Reshaping a nanobody against phosphopantetheine adenylyltransferase

The starting design is a nanobody set against a helix end and the neighbouring loops and strands of phosphopantetheine adenylyltransferase from a Planctomycetota bacterium. All structures and binding outcomes here are computed, and none has been measured.

Target sequence: MISACYPGSFDPPTLGHLDIISRAQGLYQRLVVAIGHNPNKIGGLSVDKRLQLLRELCAPWPHVEVCSYEGATVHFAAKLGVQALIRGLRSYADFNHERGMAEINRRHGFETLFLIAESTHTNLSSSLVRQVQAAGLGLEGLVPPAVAAALAQQAPGQEP

Starting nanobody: QVQLQESGGGLVQAGGSLRLSCAASGNVFIIRYMGWYRQAPGKEREFVAGIRRSEIYGADSVKGRFTISRDNAKNTVYLQMNSLKPEDTAVYYCAAYSSSKFRFYWGQGTQVTVSS

Structure prediction before any mutation:
């Protein structure tokens, strides 16, 4: 039986993230989409809101679990009992960064498996989404509609 | 180990309503998720609605028209389908998932046909 964890900030979740989730869930009997919480990061969607959005987006796949964690990903992955980490690759620059992290994670007992992003998502990131929104531009083609609605209703800098 | 029995399908005119039932039997204590999926001729099976613990989810195409509910005492989930459209015509399948066994369980399906 093979279980995997897809860690990330998902702030906000994007169509690129959903593409990776939808493809990964077909490869594993259990997939854990894990929001890594950085208490030093200010702004963006609250962890609770990101959990809500990802759970709605993953509702078709009951073997996909959504949770959050703090601290080192490999320690959390060990607690989950997963065998592998999943990451997406959008570009050559992503590969160099991700290779370094994958080596560190392997030394802690976790192989990293990569899914290559669709060409239409090569430049899609949460940072781009936030920049487009700050410019007052629409988010069609960047995020799912529920995520766009959540971003439109966001209160400044604080969520419960 | 787990058996699912759907009922309540049939023929209905557009604008009408149907209520589907799915009764679970066997080792039902391992089931934390139950949901409905549908498959129209020549199309892939698609998600309709699901319930996990107390959380309810529905596909955008049926939001506001379909409601899922559960009777835990009977180990049964229901799909109330209102304002039915011809495009809702499909075989409706009940599914359950066990996270302890990492396994899906499927019913045999019930036909819903919506005439114009």

Residues are numbered sequentially along each chain, without an antibody numbering scheme. The binder's Tyr33 (CDR1), Tyr97 and Phe104 (both CDR3) surround target Pro62, while its Phe102 (CDR3) rests against target Arg30. Binder Tyr57 (CDR2) and Phe47 (framework) cover the helix end around target Ala59. Binder Tyr37, Arg52 and Tyr97 hydrogen-bond to the target backbone at Pro60, Pro62 and Gln29, respectively.

Every replacement is in the binder, and each variant is compared with its parent, the best design so far.

Q: Tyr33 touches target Pro62, Tyr57 touches Glu56 and Ala59, and Phe102 touches Arg30. Is it worth making Y33M, Y57E and F102E together?

A: Probably not; binding is predicted to fall sharply, and no reliable pose emerges. Losing three rings may strip away too much contact surface, but no single replacement can be blamed.

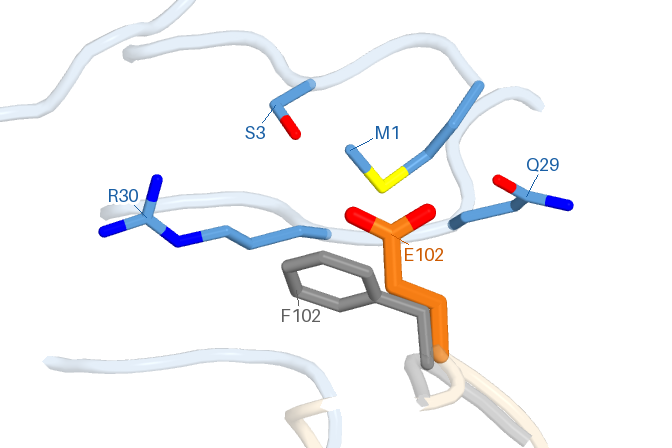
F102E laid onto the parent's pose near target Gln29 and Arg30, with the old side chain gray, the new one orange and target residues blue. Each close-up shows one of several predicted models, with close polar atoms joined by dashes; the text follows the consensus of the predictions, so the two can differ.

Q: With the same three rings replaced through Y33H, Y57H and F102L, is binding diminished?

A: Yes, greatly diminished in the prediction, with no dependable placement. Histidine is smaller and more polar than tyrosine, and leucine lacks a flat face, so the fit may suffer at any of these sites.

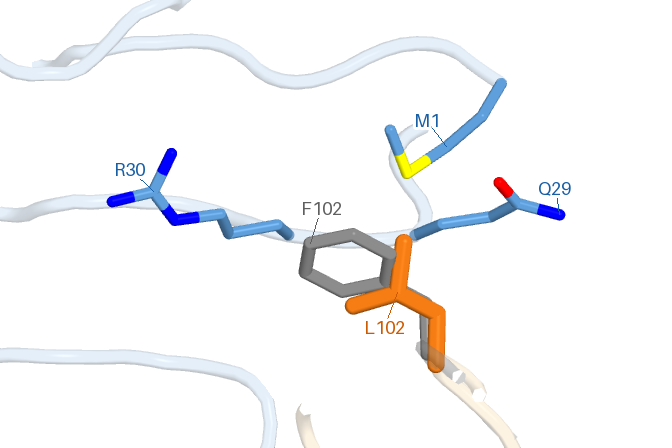
F102L laid onto the parent's pose beside target Met1, Gln29 and Arg30.

Q: Tyr57 lies against the target helix at Glu56 and Ala59. Is Y57I alone a good idea or a bad one?

A: A bad idea; predicted binding drops, and the pose becomes uncertain. Isoleucine is hydrophobic, but its short, branched shape probably cannot cover the helix as a ring does.

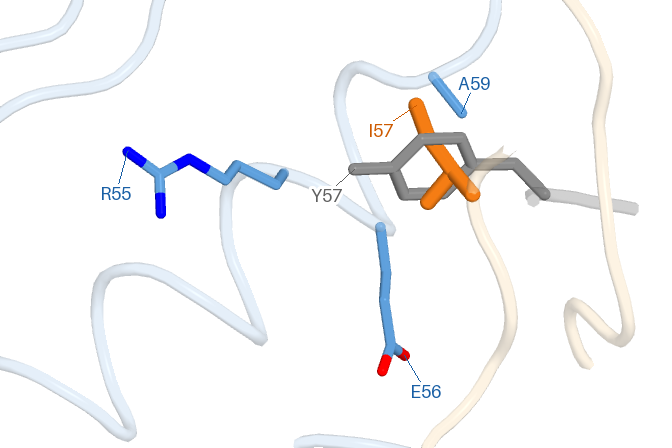
Y57I with target Arg55, Glu56 and Ala59.

Q: Phe102 leans on target Arg30. Could F102Y weaken the interaction?

A: Yes, it likely weakens it greatly, leaving no trustworthy pose. The added hydroxyl may be poorly accommodated, though the contacts do not explain so large an effect.

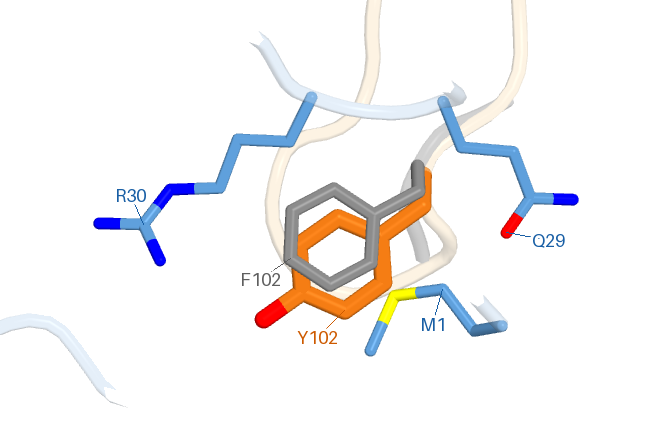
F102Y laid onto the parent's pose near target Met1, Gln29 and Arg30.

Q: Tyr97 touches target Pro62 and His63 and hydrogen-bonds to the Gln29 backbone. Is Y97L worth making?

A: Probably not; a steep loss of binding is predicted, with no settled pose. Leucine offers neither ring nor hydroxyl, so it presumably cannot bridge the two target loops.

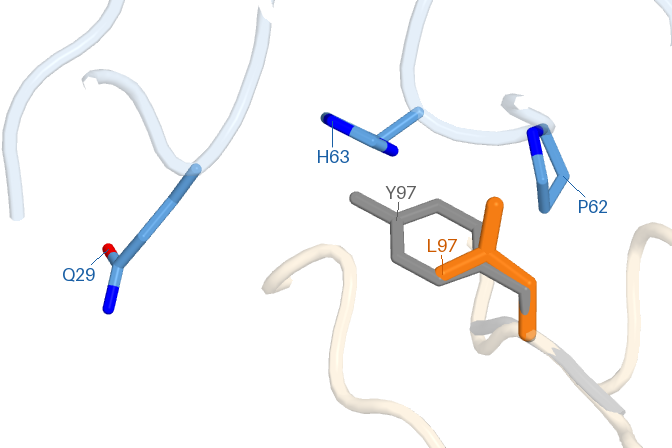
Y97L laid onto the parent's pose with target Gln29, Pro62 and His63.

Q: Phe104 also touches target Pro62 and His63. Is binding diminished in the F104L variant?

A: No; it is predicted to be enhanced. Leu104 keeps the Pro62 contact and gives up His63, while binder Tyr37 gains contact with target Pro60 and Pro62. The smaller side chain may let these prolines settle closer to the framework. This variant becomes the parent.

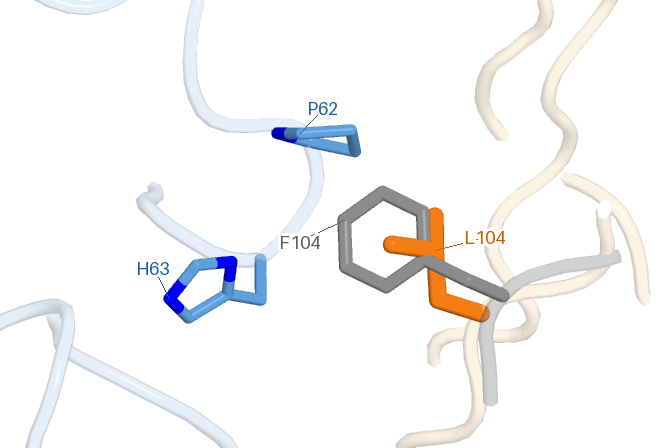
F104L with target Pro62 and His63.

Q: Binder Glu55, in CDR2, only grazes target Arg55. E55R: good idea or bad idea?

A: Neither, really; predicted binding holds steady. The new arginine lies against target Arg55, bringing two positive charges close. Added contact may offset the repulsion, or water may screen it. The parent keeps Glu55.

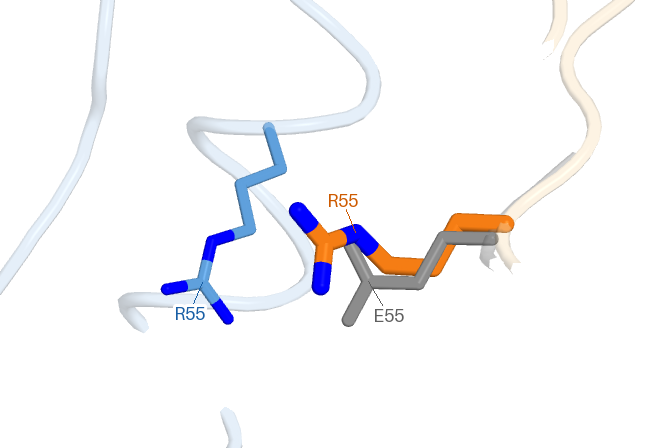
E55R with target Arg55.

Q: Tyr57 still covers target Glu56 and Ala59. Could Y57E alone weaken the interaction?

A: Yes, a severe weakening is expected, and the binder finds no reliable placement. As with isoleucine, the ring is gone, and a negative charge near target Glu56 may add repulsion.

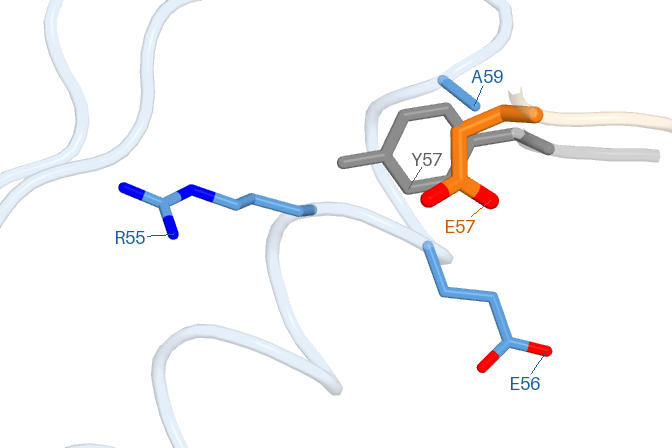
Y57E with target Arg55, Glu56 and Ala59.

Q: In this parent, Tyr97 rests against target Pro62 and His63. Is Y97N worth trying?

A: Probably not; binding is predicted to fall a long way, with the pose unresolved. Asparagine can form hydrogen bonds but probably lacks the reach and surface of tyrosine.

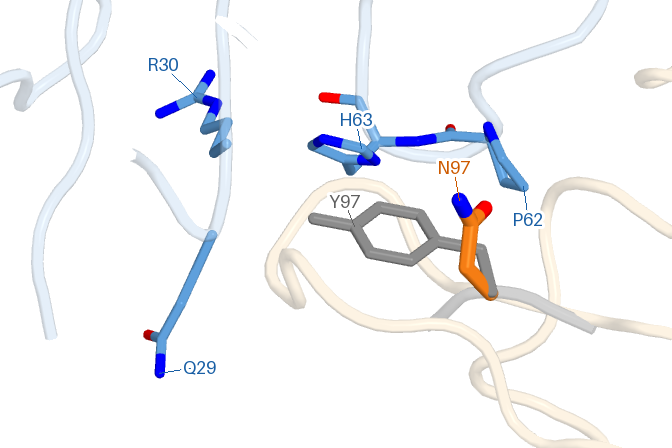
Y97N laid onto the parent's pose with target Gln29, Arg30, Pro62 and His63.

Q: Tyr33 touches target Pro62 and, in this parent, hydrogen-bonds to the Ala59 backbone. Is binding diminished with Y33W?

A: Yes, it is predicted to be diminished. Trp33 still meets Pro62, but the hydrogen bond disappears, as does the packing of binder Tyr37 against target Pro60. Tryptophan lacks the hydroxyl, and its bulk may shift the loop.

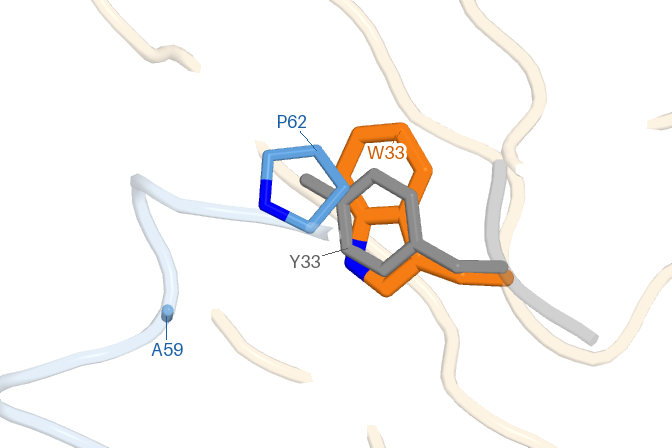
Y33W with target Ala59 and Pro62.

Q: Tyr57 meets target Glu56 and Ala59, Tyr97 meets Pro62 and His63, and Leu104 meets Pro62. Are Y57E, Y97D and L104I together a good idea or a bad one?

A: A bad idea; predicted binding plunges, and no credible pose remains. Y57E alone also gives a large loss, so this says little about the other two replacements.

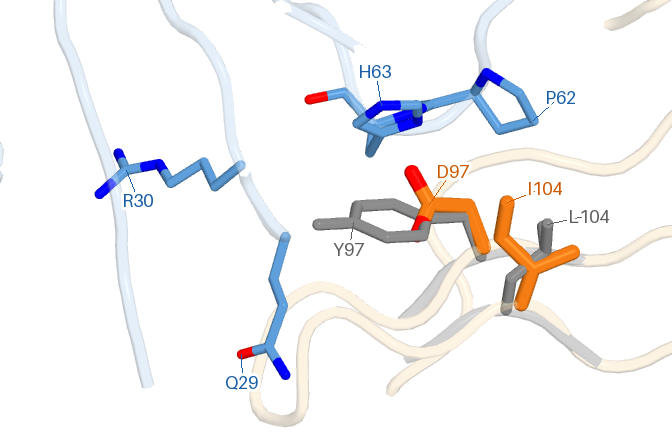
Y97D and L104I laid onto the parent's pose with target Gln29, Arg30, Pro62 and His63.

Q: Tyr97 and Leu104 flank target Pro62, while Phe102 touches Met1 and Arg30. Could Y97S, F102V and L104K together weaken the interaction?

A: Yes, they likely weaken it drastically, and the placement is uncertain. Removing two rings and putting a charge beside a proline could each contribute.

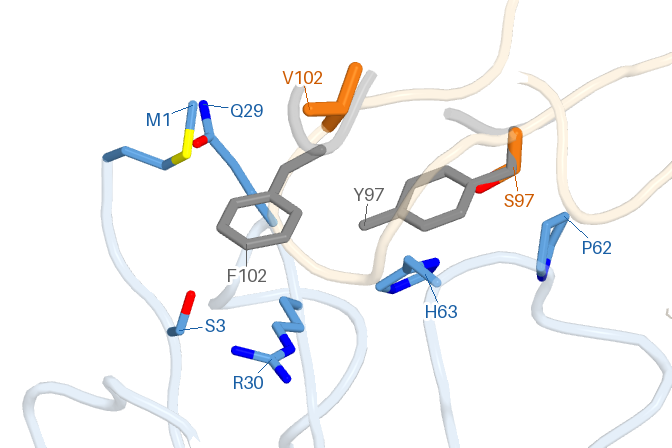
F102V and Y97S laid onto the parent's pose near target Arg30, Pro62 and His63.

Q: Tyr97 contacts target Pro62 and His63. Is Y97L worthwhile now that Leu104 is present?

A: Probably not; a large fall in binding is again predicted, without a dependable pose. In either parent, hydrophobicity alone seems insufficient here.

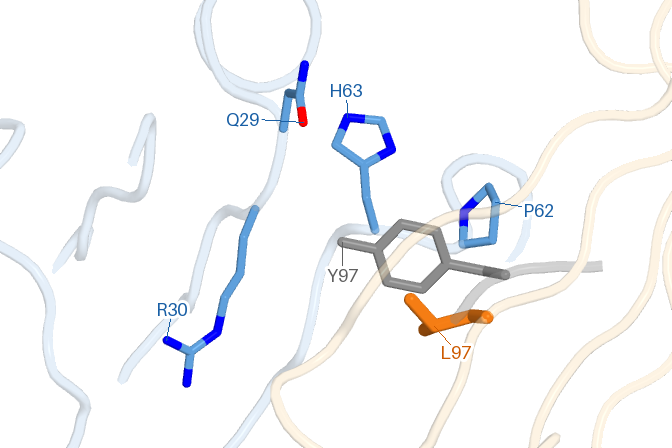
Y97L with target Gln29, Arg30, Pro62 and His63.

Q: Is binding diminished when Y97S alone replaces that ring beside target Pro62 and His63?

A: Yes, heavily diminished in the model, with no firm pose. Serine keeps a hydroxyl but holds it close to the backbone. Taken with leucine and asparagine, this suggests that the ring's size and shape matter.

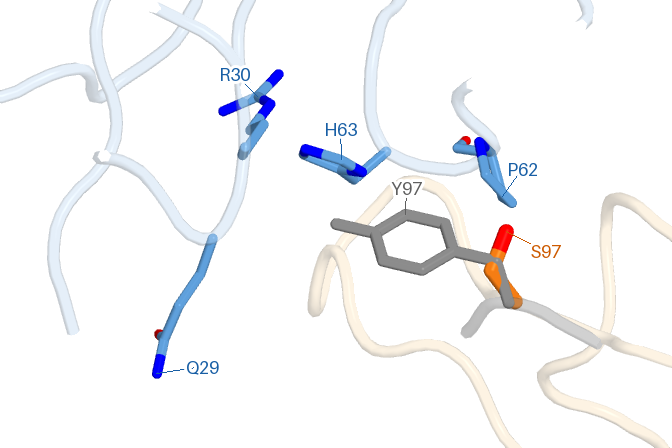
Y97S laid onto the parent's pose with target Gln29, Arg30, Pro62 and His63.

Q: Binder Ile56, in CDR2, makes no lasting contact with the target. I56T: good idea or bad idea?

A: A good idea; predicted affinity rises. Thr56 makes no lasting contact either, so the contacts do not explain the gain. An indirect effect on neighbouring Tyr57 is possible. This variant becomes the parent.

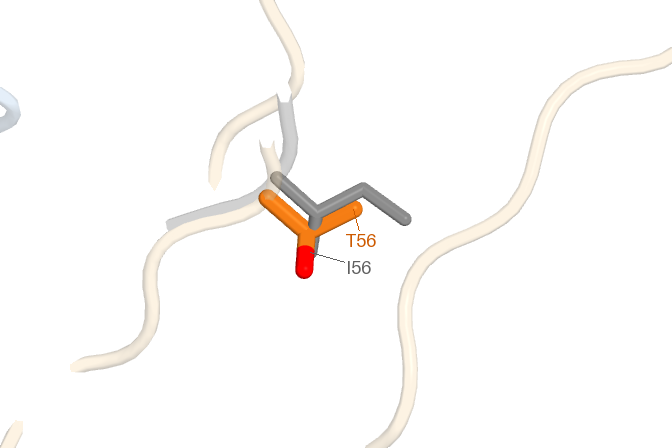
I56T, with no target residue close enough to be drawn.

Q: Val28 (CDR1) and Ser54 (CDR2) make no persistent target contact, while Phe102 touches target Arg30. Could V28I, S54G and F102W together weaken the interaction?

A: Unlikely; they are predicted to strengthen it. Trp102 stays against Arg30, and Ile28 and Gly54 remain out of steady contact. Binder Arg32 and Arg52 gain salt bridges to target Glu65, and Tyr97 regains its hydrogen bond to the Gln29 backbone. The broad indole may suit the arginine, and glycine may let CDR2 adjust, but their effects cannot be separated. All three replacements are kept.

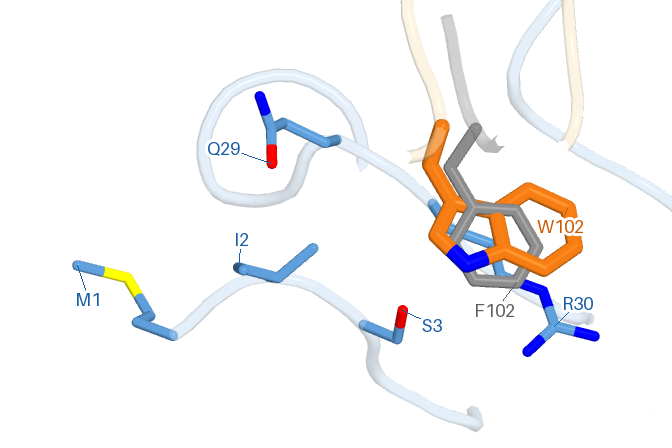
F102W with target Met1, Ile2, Ser3, Gln29 and Arg30.

The best design overall carries V28I, S54G, I56T, F102W and F104L. It is predicted to bind far better than the starting design, with a confidently modelled interface.

Final nanobody: QVQLQESGGGLVQAGGSLRLSCAASGNIFIIRYMGWYRQAPGKEREFVAGIRRGETYGADSVKGRFTISRDNAKNTVYLQMNSLKPEDTAVYYCAAYSSSKWRLYWGQGTQVTVSS

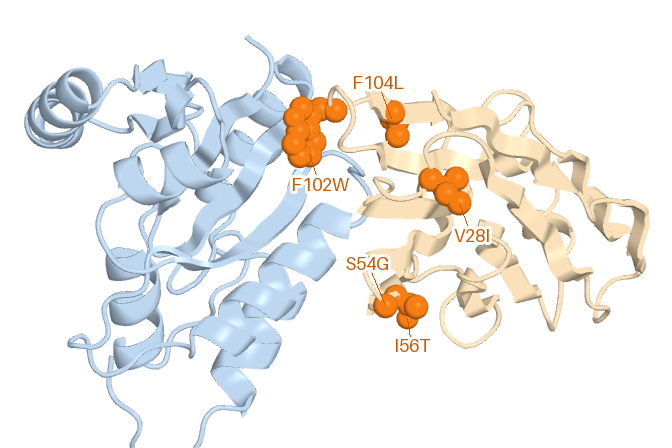
The final complex, with the target pale blue, the binder pale orange and side chains that differ from the start as orange spheres.

The predictions favor a binder that encloses target Pro62 and hydrogen-bonds to the nearby backbone. That means tyrosine at binder positions 33 and 97, with leucine preferred over phenylalanine at 104, and Tyr57 covering the target helix. Target Arg30 appears to suit phenylalanine or tryptophan at binder position 102. Binder Tyr37 and Phe47 meet target Pro60, and binder Arg32 and Arg52 pair with target Glu65, although these four positions are never varied. Away from the contacts, threonine is favored at binder position 56.

The predictions argue against smaller non-aromatic residues at binder positions 57 and 97, especially glutamate at 57, and against tryptophan at 33 or tyrosine at 102. One aromatic side chain cannot be assumed to stand in for another on this surface.